# Fitting a minibinder to a phage tail fiber protein

A protein surface that mixes nonpolar side chains, charged groups and exposed backbone poses a chemical problem. A binder gains by shielding the nonpolar parts from water, but it must repay the polar groups it buries with new hydrogen bonds. The target here, a phage tail fiber protein, presented such a surface across several strands and loops.

Target sequence: MPLTNYEANKYINDRIKANLYVGLLKEDPGYDGDASSEVTAGEYNRQAITFIDPSTGITQNNADIEYETAASNWGTVKYVALFDASAGGNLISYSKLNYEREIRSADKYKIPAGFNIFEIR

Starting sequence of the 66-residue binder: DEEEDLEELKEIARELAEEAEREGEDMKIKRVELKSGKRYRVTVFKRDGRYNLYASRYGNQAVRLN

The two are predicted to dock like this:
């Protein structure tokens, strides 16, 4: 039984009222939410994310997300993941990058507004 | 090809933004199937007096079209 837009938007609205964070992963986390490939550099931190109000079971981030300037090689990022905590917590959703990104020392990585889709369906 | 898909998406997004403006909506989303058979979600949302245009495949981040 698929959800109607009414119910999907309600679930999304309830979730996005919480504090949410985006982490960077080097491998596919899968449906089990395996975050073991997350970047582990000392200066790396998950960044807070905010969303526009959902429409038709979908929303996207409404602000740029900027990470610290890398002070080491972070590796090749292939996925972004939505978490319910700034550290630890649960991986609740993820998206594949259209083009994987190698992040080397002195690089600064930014996810522009609108790039991170959060959806139920 | 990918270039033709991109131009098709840009046209769809521009039309969606015009529709949103006519309706006074800050945001609209439309699910589309391109001539190539590929399916996208096209979103437009208004910031600073103009619409930002986006397209995304299922499971992927969006790209900015404008």
């Amino acid at each position: 039984m698929p959800l109607t837009n009414y119910e999907a938007n309600k679930y999304i609205n309830d979730r996005i009222k919480a504090n949410l964070y985006v982490g960077l992963l080097k491998e596919d986390p899968g449906y089990d939410g395996d975050a073991s490939s997350e970047v582990t550099a000392g200066e790396y931190n998950r960044q807070a994310i905010t969303f526009i109000d959902p429409s038709t079971g979908i929303t996207q981030n409404n602000a740029d997300i900027e990470y610290e300037t890398a002070a080491s090689n972070w590796g090749t990022v292939k996925y972004v993941a939505l978490f319910d905590a700034s550290a630890g917590g649960n991986l609740i959703s993820y998206s594949k990058l259209n083009y994987e990104r190698e992040i080397r020392s002195a690089d600064k990585y930014k996810i522009p507004a609108g790039f991170n889709i959060f959806e139920i369906r | 090809d990918e270039e033709e898909d991109l131009e098709e998406l840009k046209e769809i997004a521009r039309e969606l933004a015009e529709e949103a403006e006519r309706e006074g909506e800050d945001m609209k989303i439309k699910r589309v199937e391109l001539k190539s058979g590929k399916r996208y979600r096209v979103t437009v949302f208004k910031r600073d007096g103009r619409y930002n245009l986006y397209a995304s495949r299922y499971g992927n981040q969006a790209v900015r079209l404008n």

All structures and binding outcomes described here were computed, not measured. Each design was made from the best sequence so far, called the parent sequence, and its substitutions were carried forward only if it improved on that parent.

## The binder's loop and neighboring strands

The first design changed N to S at position 60 and Q to E at position 61. Our calculations indicated that the pair disfavored complex formation. In the binder's loop, N60 had hydrogen-bonded to target N98, while Q61 lay against target V80, L97 and F115 and hydrogen-bonded to N116. The variant could not be placed reliably. A charge in that largely nonpolar recess may have been costly.

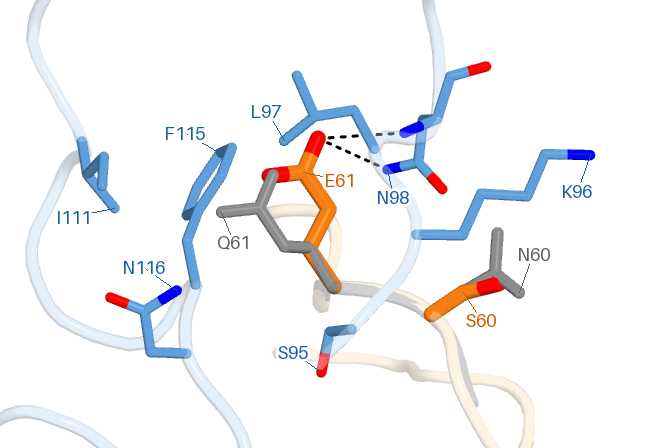
Substitutions N to S at position 60 and Q to E at position 61 near target K96, N98 and F115, with old side chains gray, new ones orange and target residues blue. Throughout, dashed lines are the polar contacts of just the one model drawn; a bond that most other predictions lack is treated as absent in the text.

For M to F at position 27 with A to L at position 62, the result was a large loss in predicted binding. Binder M27, on the first strand, had touched target I52 and S55, and A62 had fitted against target F115 and I117, sharing a backbone hydrogen bond with F115. No dependable complex emerged, perhaps because one or both sites lacked room.

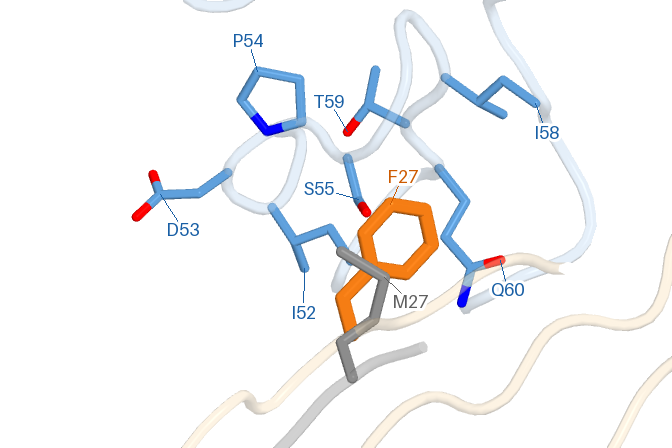
M to F at position 27, near target I52, S55 and I58.

With R to M at position 31 and R to E at position 41, predicted affinity fell sharply. Binder R31 had hydrogen-bonded to the backbone of target T56, and R41, on the second strand, had formed a salt bridge with target E119. The new arrangement was uncertain, but a glutamate facing E119 would plausibly be repelled.

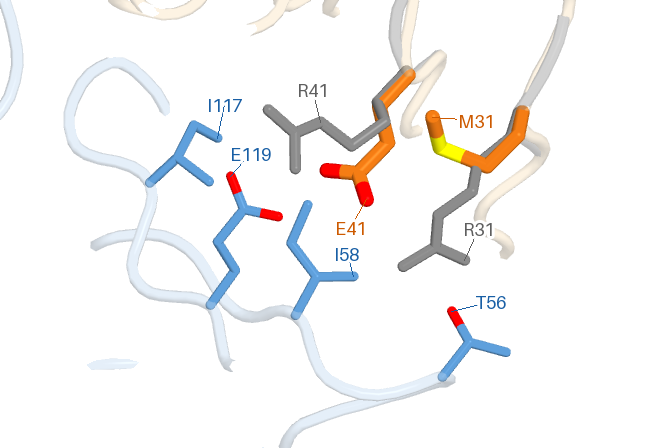
R to M at position 31 and R to E at position 41, near target T56 and E119.

The next design changed M to A at position 27 and I to L at position 29. Calculations indicated that it favored complex formation, and it became the parent sequence. The small A27 lay against target S55 and I58 and hydrogen-bonded through its backbone to T56. Binder L29 kept the contact with target I58 and reached E119, which also gained a salt bridge from binder R31. The strand seemed to have settled differently, although binder Y54 lost its hold on target A113.

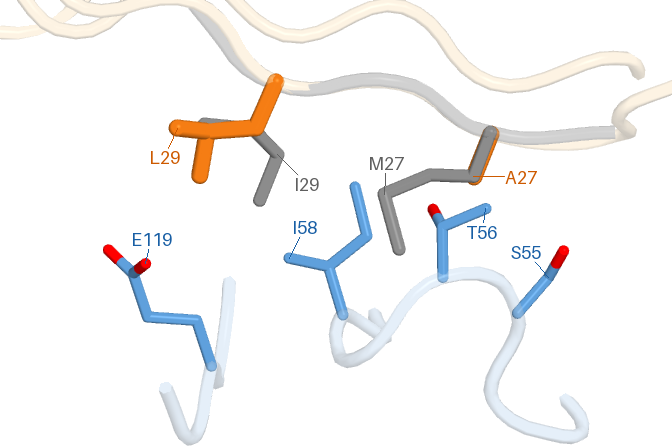
M to A at position 27 and I to L at position 29, near target S55, T56, I58 and E119.

Substituting N to H at position 60 and Q to A at position 61 gave a loss in predicted binding. Binder H60 rested against target K96 instead of hydrogen-bonding to N98. A61 retained the backbone hydrogen bonds but gave up target F115 and N116, suggesting that the side chain here mattered too.

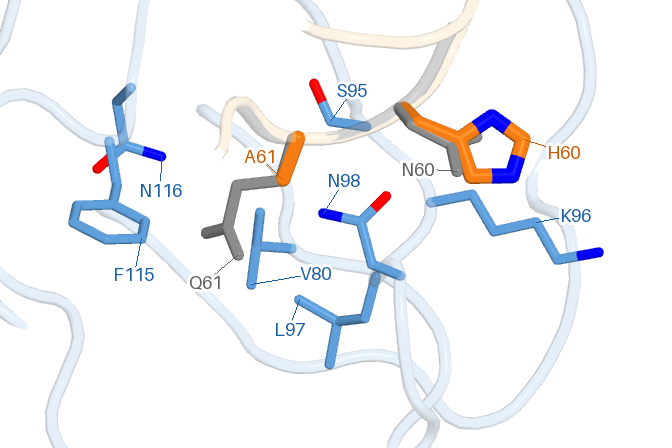
N to H at position 60 and Q to A at position 61, near target K96, N98, F115 and N116.

With R to N at position 31 and Y to N at position 54, predicted affinity went down. Both short asparagines scarcely reached the target. Position 31 lost its salt bridge to target E119, and position 54, on the third strand, lost a hydrogen bond to target Q60 and packing against Q60, G114 and I117.

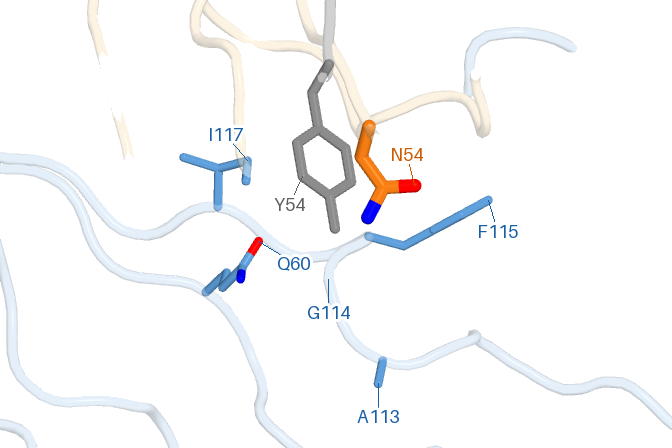
Y to N at position 54, near target Q60, G114 and I117.

## The binder's second strand

Our calculations indicated that F to Y at position 45 was roughly neutral, so the parent sequence stood. Binder F45 had contacted target I52, I58, T59, Q60 and I117, whereas tyrosine contacted I52 and N62. Either ring could apparently cover I52, and the hydroxyl brought no net benefit.

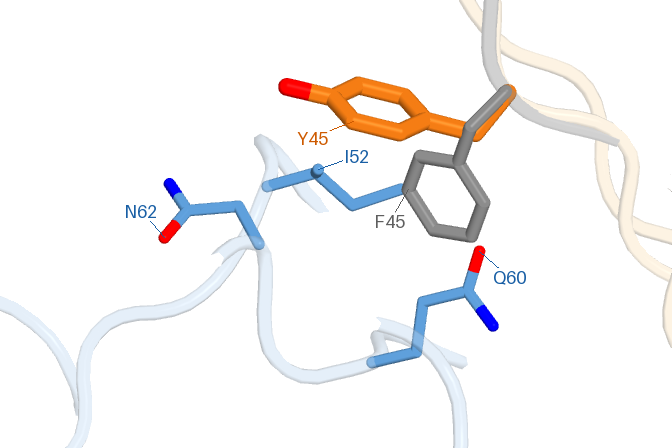
F to Y at position 45, near target I52, Q60 and N62.

For R to I at position 41, the result was a gain in predicted binding, and the substitution was kept. Isoleucine gave up the salt bridge to target E119 and nestled against I58, I117 and E119. Its branched side chain suits a strand, and covering the target's isoleucines was probably worth more than the ion pair, especially as binder R31 already offered E119 a positive partner.

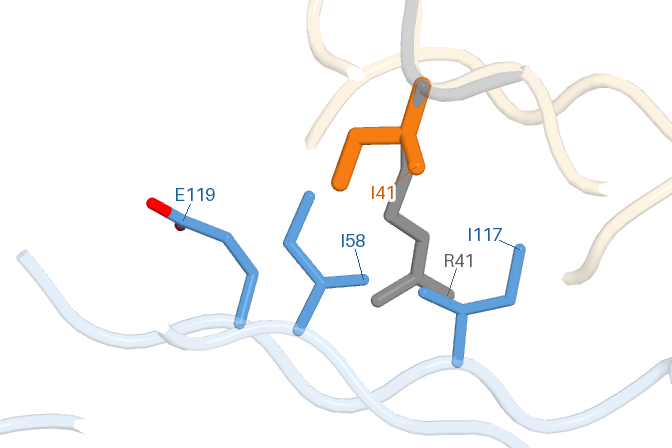
R to I at position 41, near target I58, I117 and E119.

## The loop and the rim of the interface

One design combined L to A at position 9, N to R at position 60 and Q to L at position 61. Predicted affinity went up, and all three were carried forward. Binder L61 fitted among target V80, S95, L97 and N116 while preserving the backbone hydrogen bonds to K96 and N98. This packing may have outweighed placing binder R60 against the likewise positive target K96, although no substitution was tested alone. Position 9, in the binder's helix, had no lasting target contact before or after.

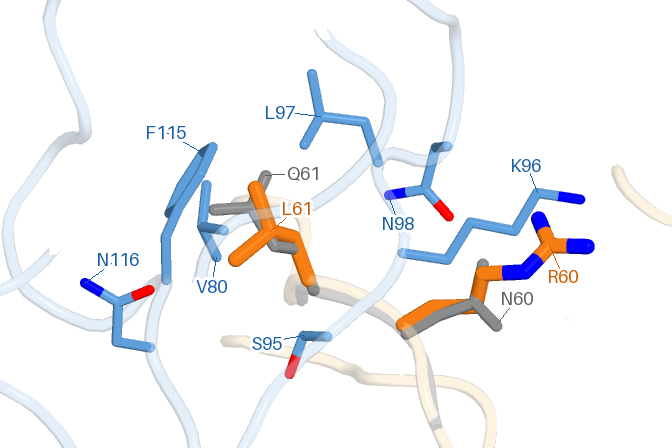
N to R at position 60 and Q to L at position 61, near target V80, K96 and L97.

Calculations indicated that S to A at position 56 with R to L at position 64 favored complex formation, and both entered the parent sequence. Position 56 only grazed target I117 in either form, and L64 touched target F115 less than arginine had. The contacts did not explain the gain.

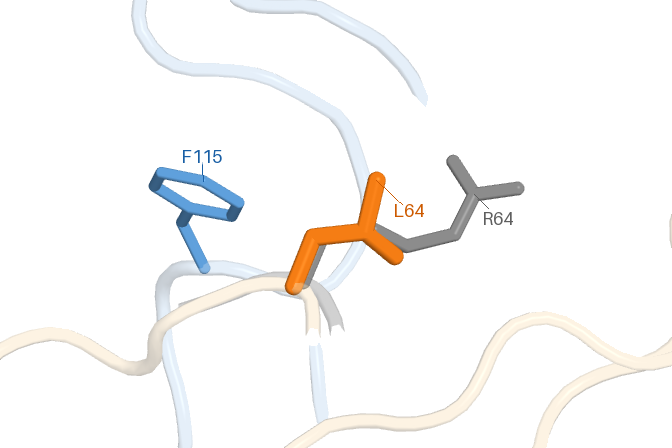
R to L at position 64, near target F115.

Substituting K to V at position 30 and R to E at position 47 gave a gain in predicted binding, and the pair was retained. Binder V30, like lysine, merely brushed target I58, while E47 lost arginine's faint contact with target D64 and A113. Elsewhere, binder L64 settled onto target F115. The benefit may have been indirect, perhaps through valine's preference for strands.

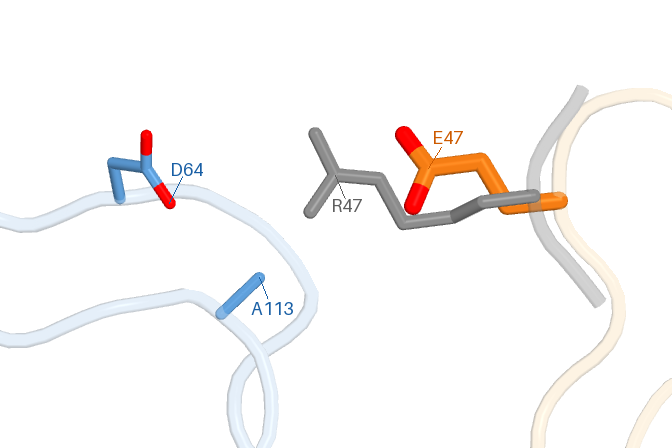
R to E at position 47, near target D64 and A113.

## Position 31 and the face of the binder's sheet

With R to Y at position 31 alone, predicted affinity dropped steeply. In the parent sequence, R31 hydrogen-bonded to the target backbone at T56, G57 and I120, lay along I58, E119 and the like-charged R121, and formed a salt bridge with E119. The variant had no reliable placement. Tyrosine presumably could not replace arginine's charge and its fan of hydrogen bond donors.

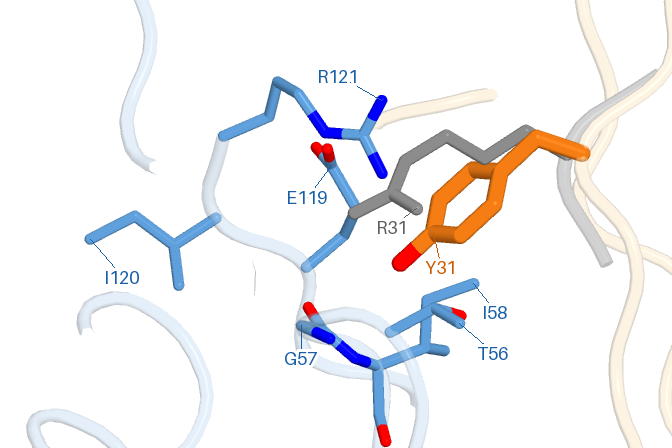
R to Y at position 31, near target T56, G57, E119 and I120.

Our calculations indicated that F to H at position 45 with R to E at position 60 strongly disfavored complex formation. Glutamate might have been expected to suit target K96 better than arginine, but the binding geometry was left unresolved. Any such benefit may have been outweighed by putting a more polar ring where binder F45 had covered target I52.

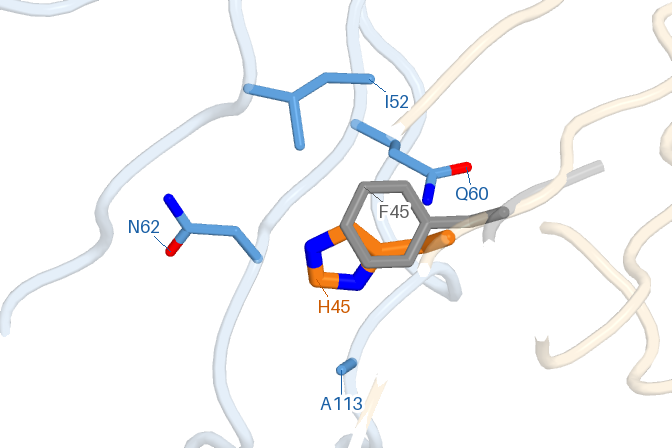
F to H at position 45, near target I52, Q60 and N62.

For R to K at position 31 with Y to R at position 54, the result was a large loss in predicted binding. Besides altering the R31 network, this design removed a ring that lay on target G114 and F115 and hydrogen-bonded to the A113 backbone. No trustworthy complex was obtained, and the two effects could not be separated.

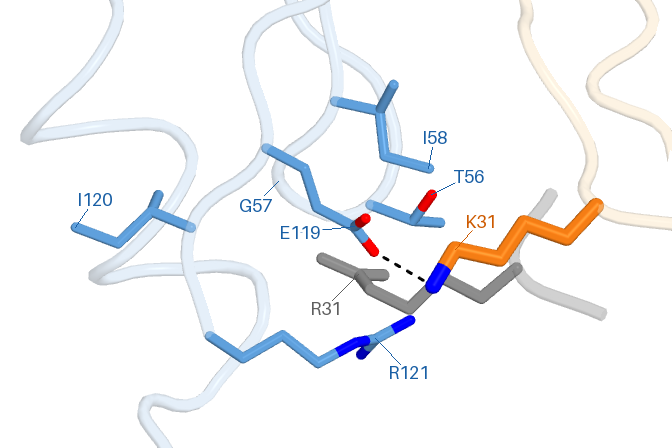
R to K at position 31, near target T56, G57 and I120.

With R to K at position 31 and F to L at position 45, predicted affinity fell far below that of the parent sequence. Binder K31 kept the salt bridge to target E119 but lacked arginine's hydrogen bonds to the target backbone, suggesting that charge alone was insufficient. Binder L45 touched target A113 instead of I52, which may also have contributed.

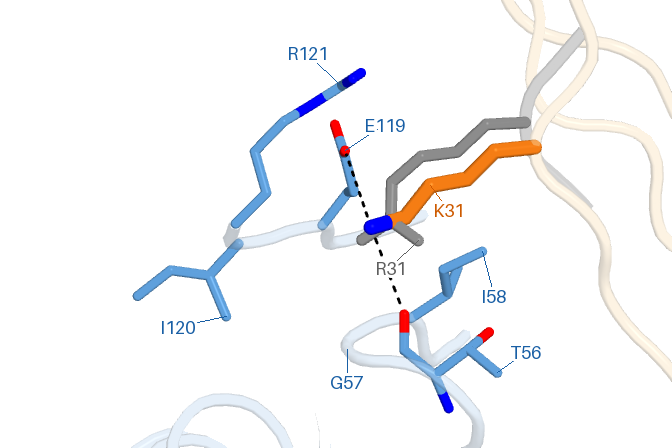
R to K at position 31, near target I58, E119 and R121.

Calculations indicated that R to K at position 31 with A to L at position 56 greatly disfavored complex formation. The variant found no convincing position on the target. Lysine probably weakened the backbone network, and leucine may have crowded target I117, which alanine had only skimmed.

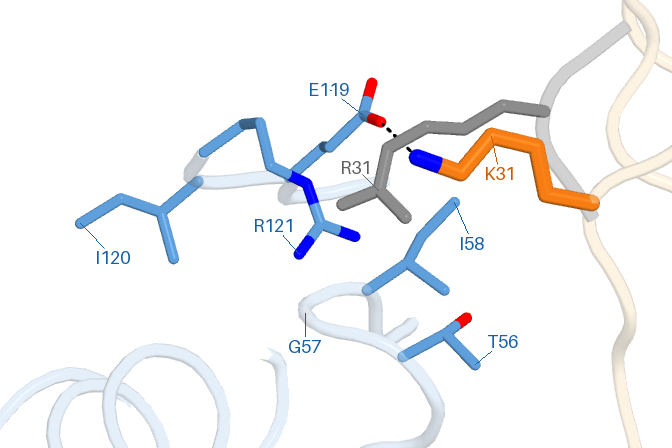
R to K at position 31, near target T56, E119 and I120.

Substituting A to L at position 27 and R to Y at position 31 gave a large loss in predicted binding. Binder L27 reached target I52 and Q60, where alanine had made little contact, but binder L29 lost target I52, T59 and Q60, as though displaced. Binder Y31 hydrogen-bonded to target E119, yet reproduced neither the salt bridge nor the bonds to the backbone.

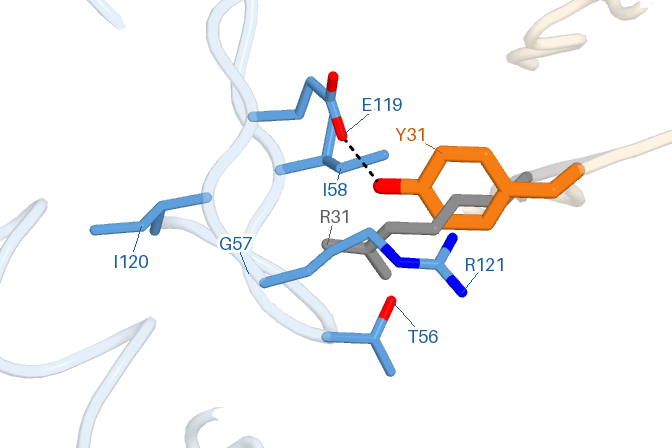
R to Y at position 31, near target I58, E119 and R121.

## The whole interface

The best design carried A9, A27, L29, V30, I41, E47, A56, R60, L61 and L64. It was predicted to bind far better than the starting sequence, through a confidently modelled interface.

Final sequence: DEEEDLEEAKEIARELAEEAEREGEDAKLVRVELKSGKRYIVTVFKEDGRYNLYAARYGRLAVLLN

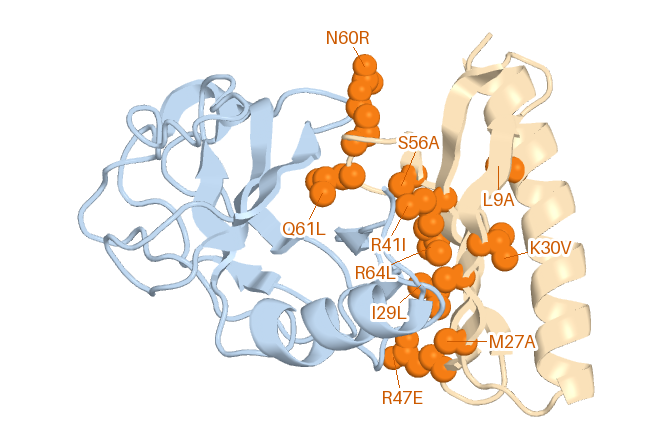
The final complex, with the target pale blue, the binder pale orange and side chains that differ from the start as orange spheres.

The predictions favored arginine at binder position 31, where it paired with target E119 and hydrogen-bonded to the surrounding backbone. Around it they favored nonpolar side chains: leucine at 29 against target I52 and I58, isoleucine at 41 against I58 and I117, and phenylalanine or tyrosine at 45 over I52. Binder T43 and Y54 added hydrogen bonds to target Q60 and A113, respectively. In the loop, the backbone of binder G59, L61 and A62 bonded to target K96, N98 and F115, while L61 filled the recess by target V80 and L97 and L64 covered F115.

The predictions argued most clearly against replacing binder R31. They also disfavored designs with bulky residues at 27, 56 or 62, glutamate at 41, 60 or 61, alanine at 61, histidine or leucine at 45, or no ring at 54, although each of those warnings came from paired substitutions.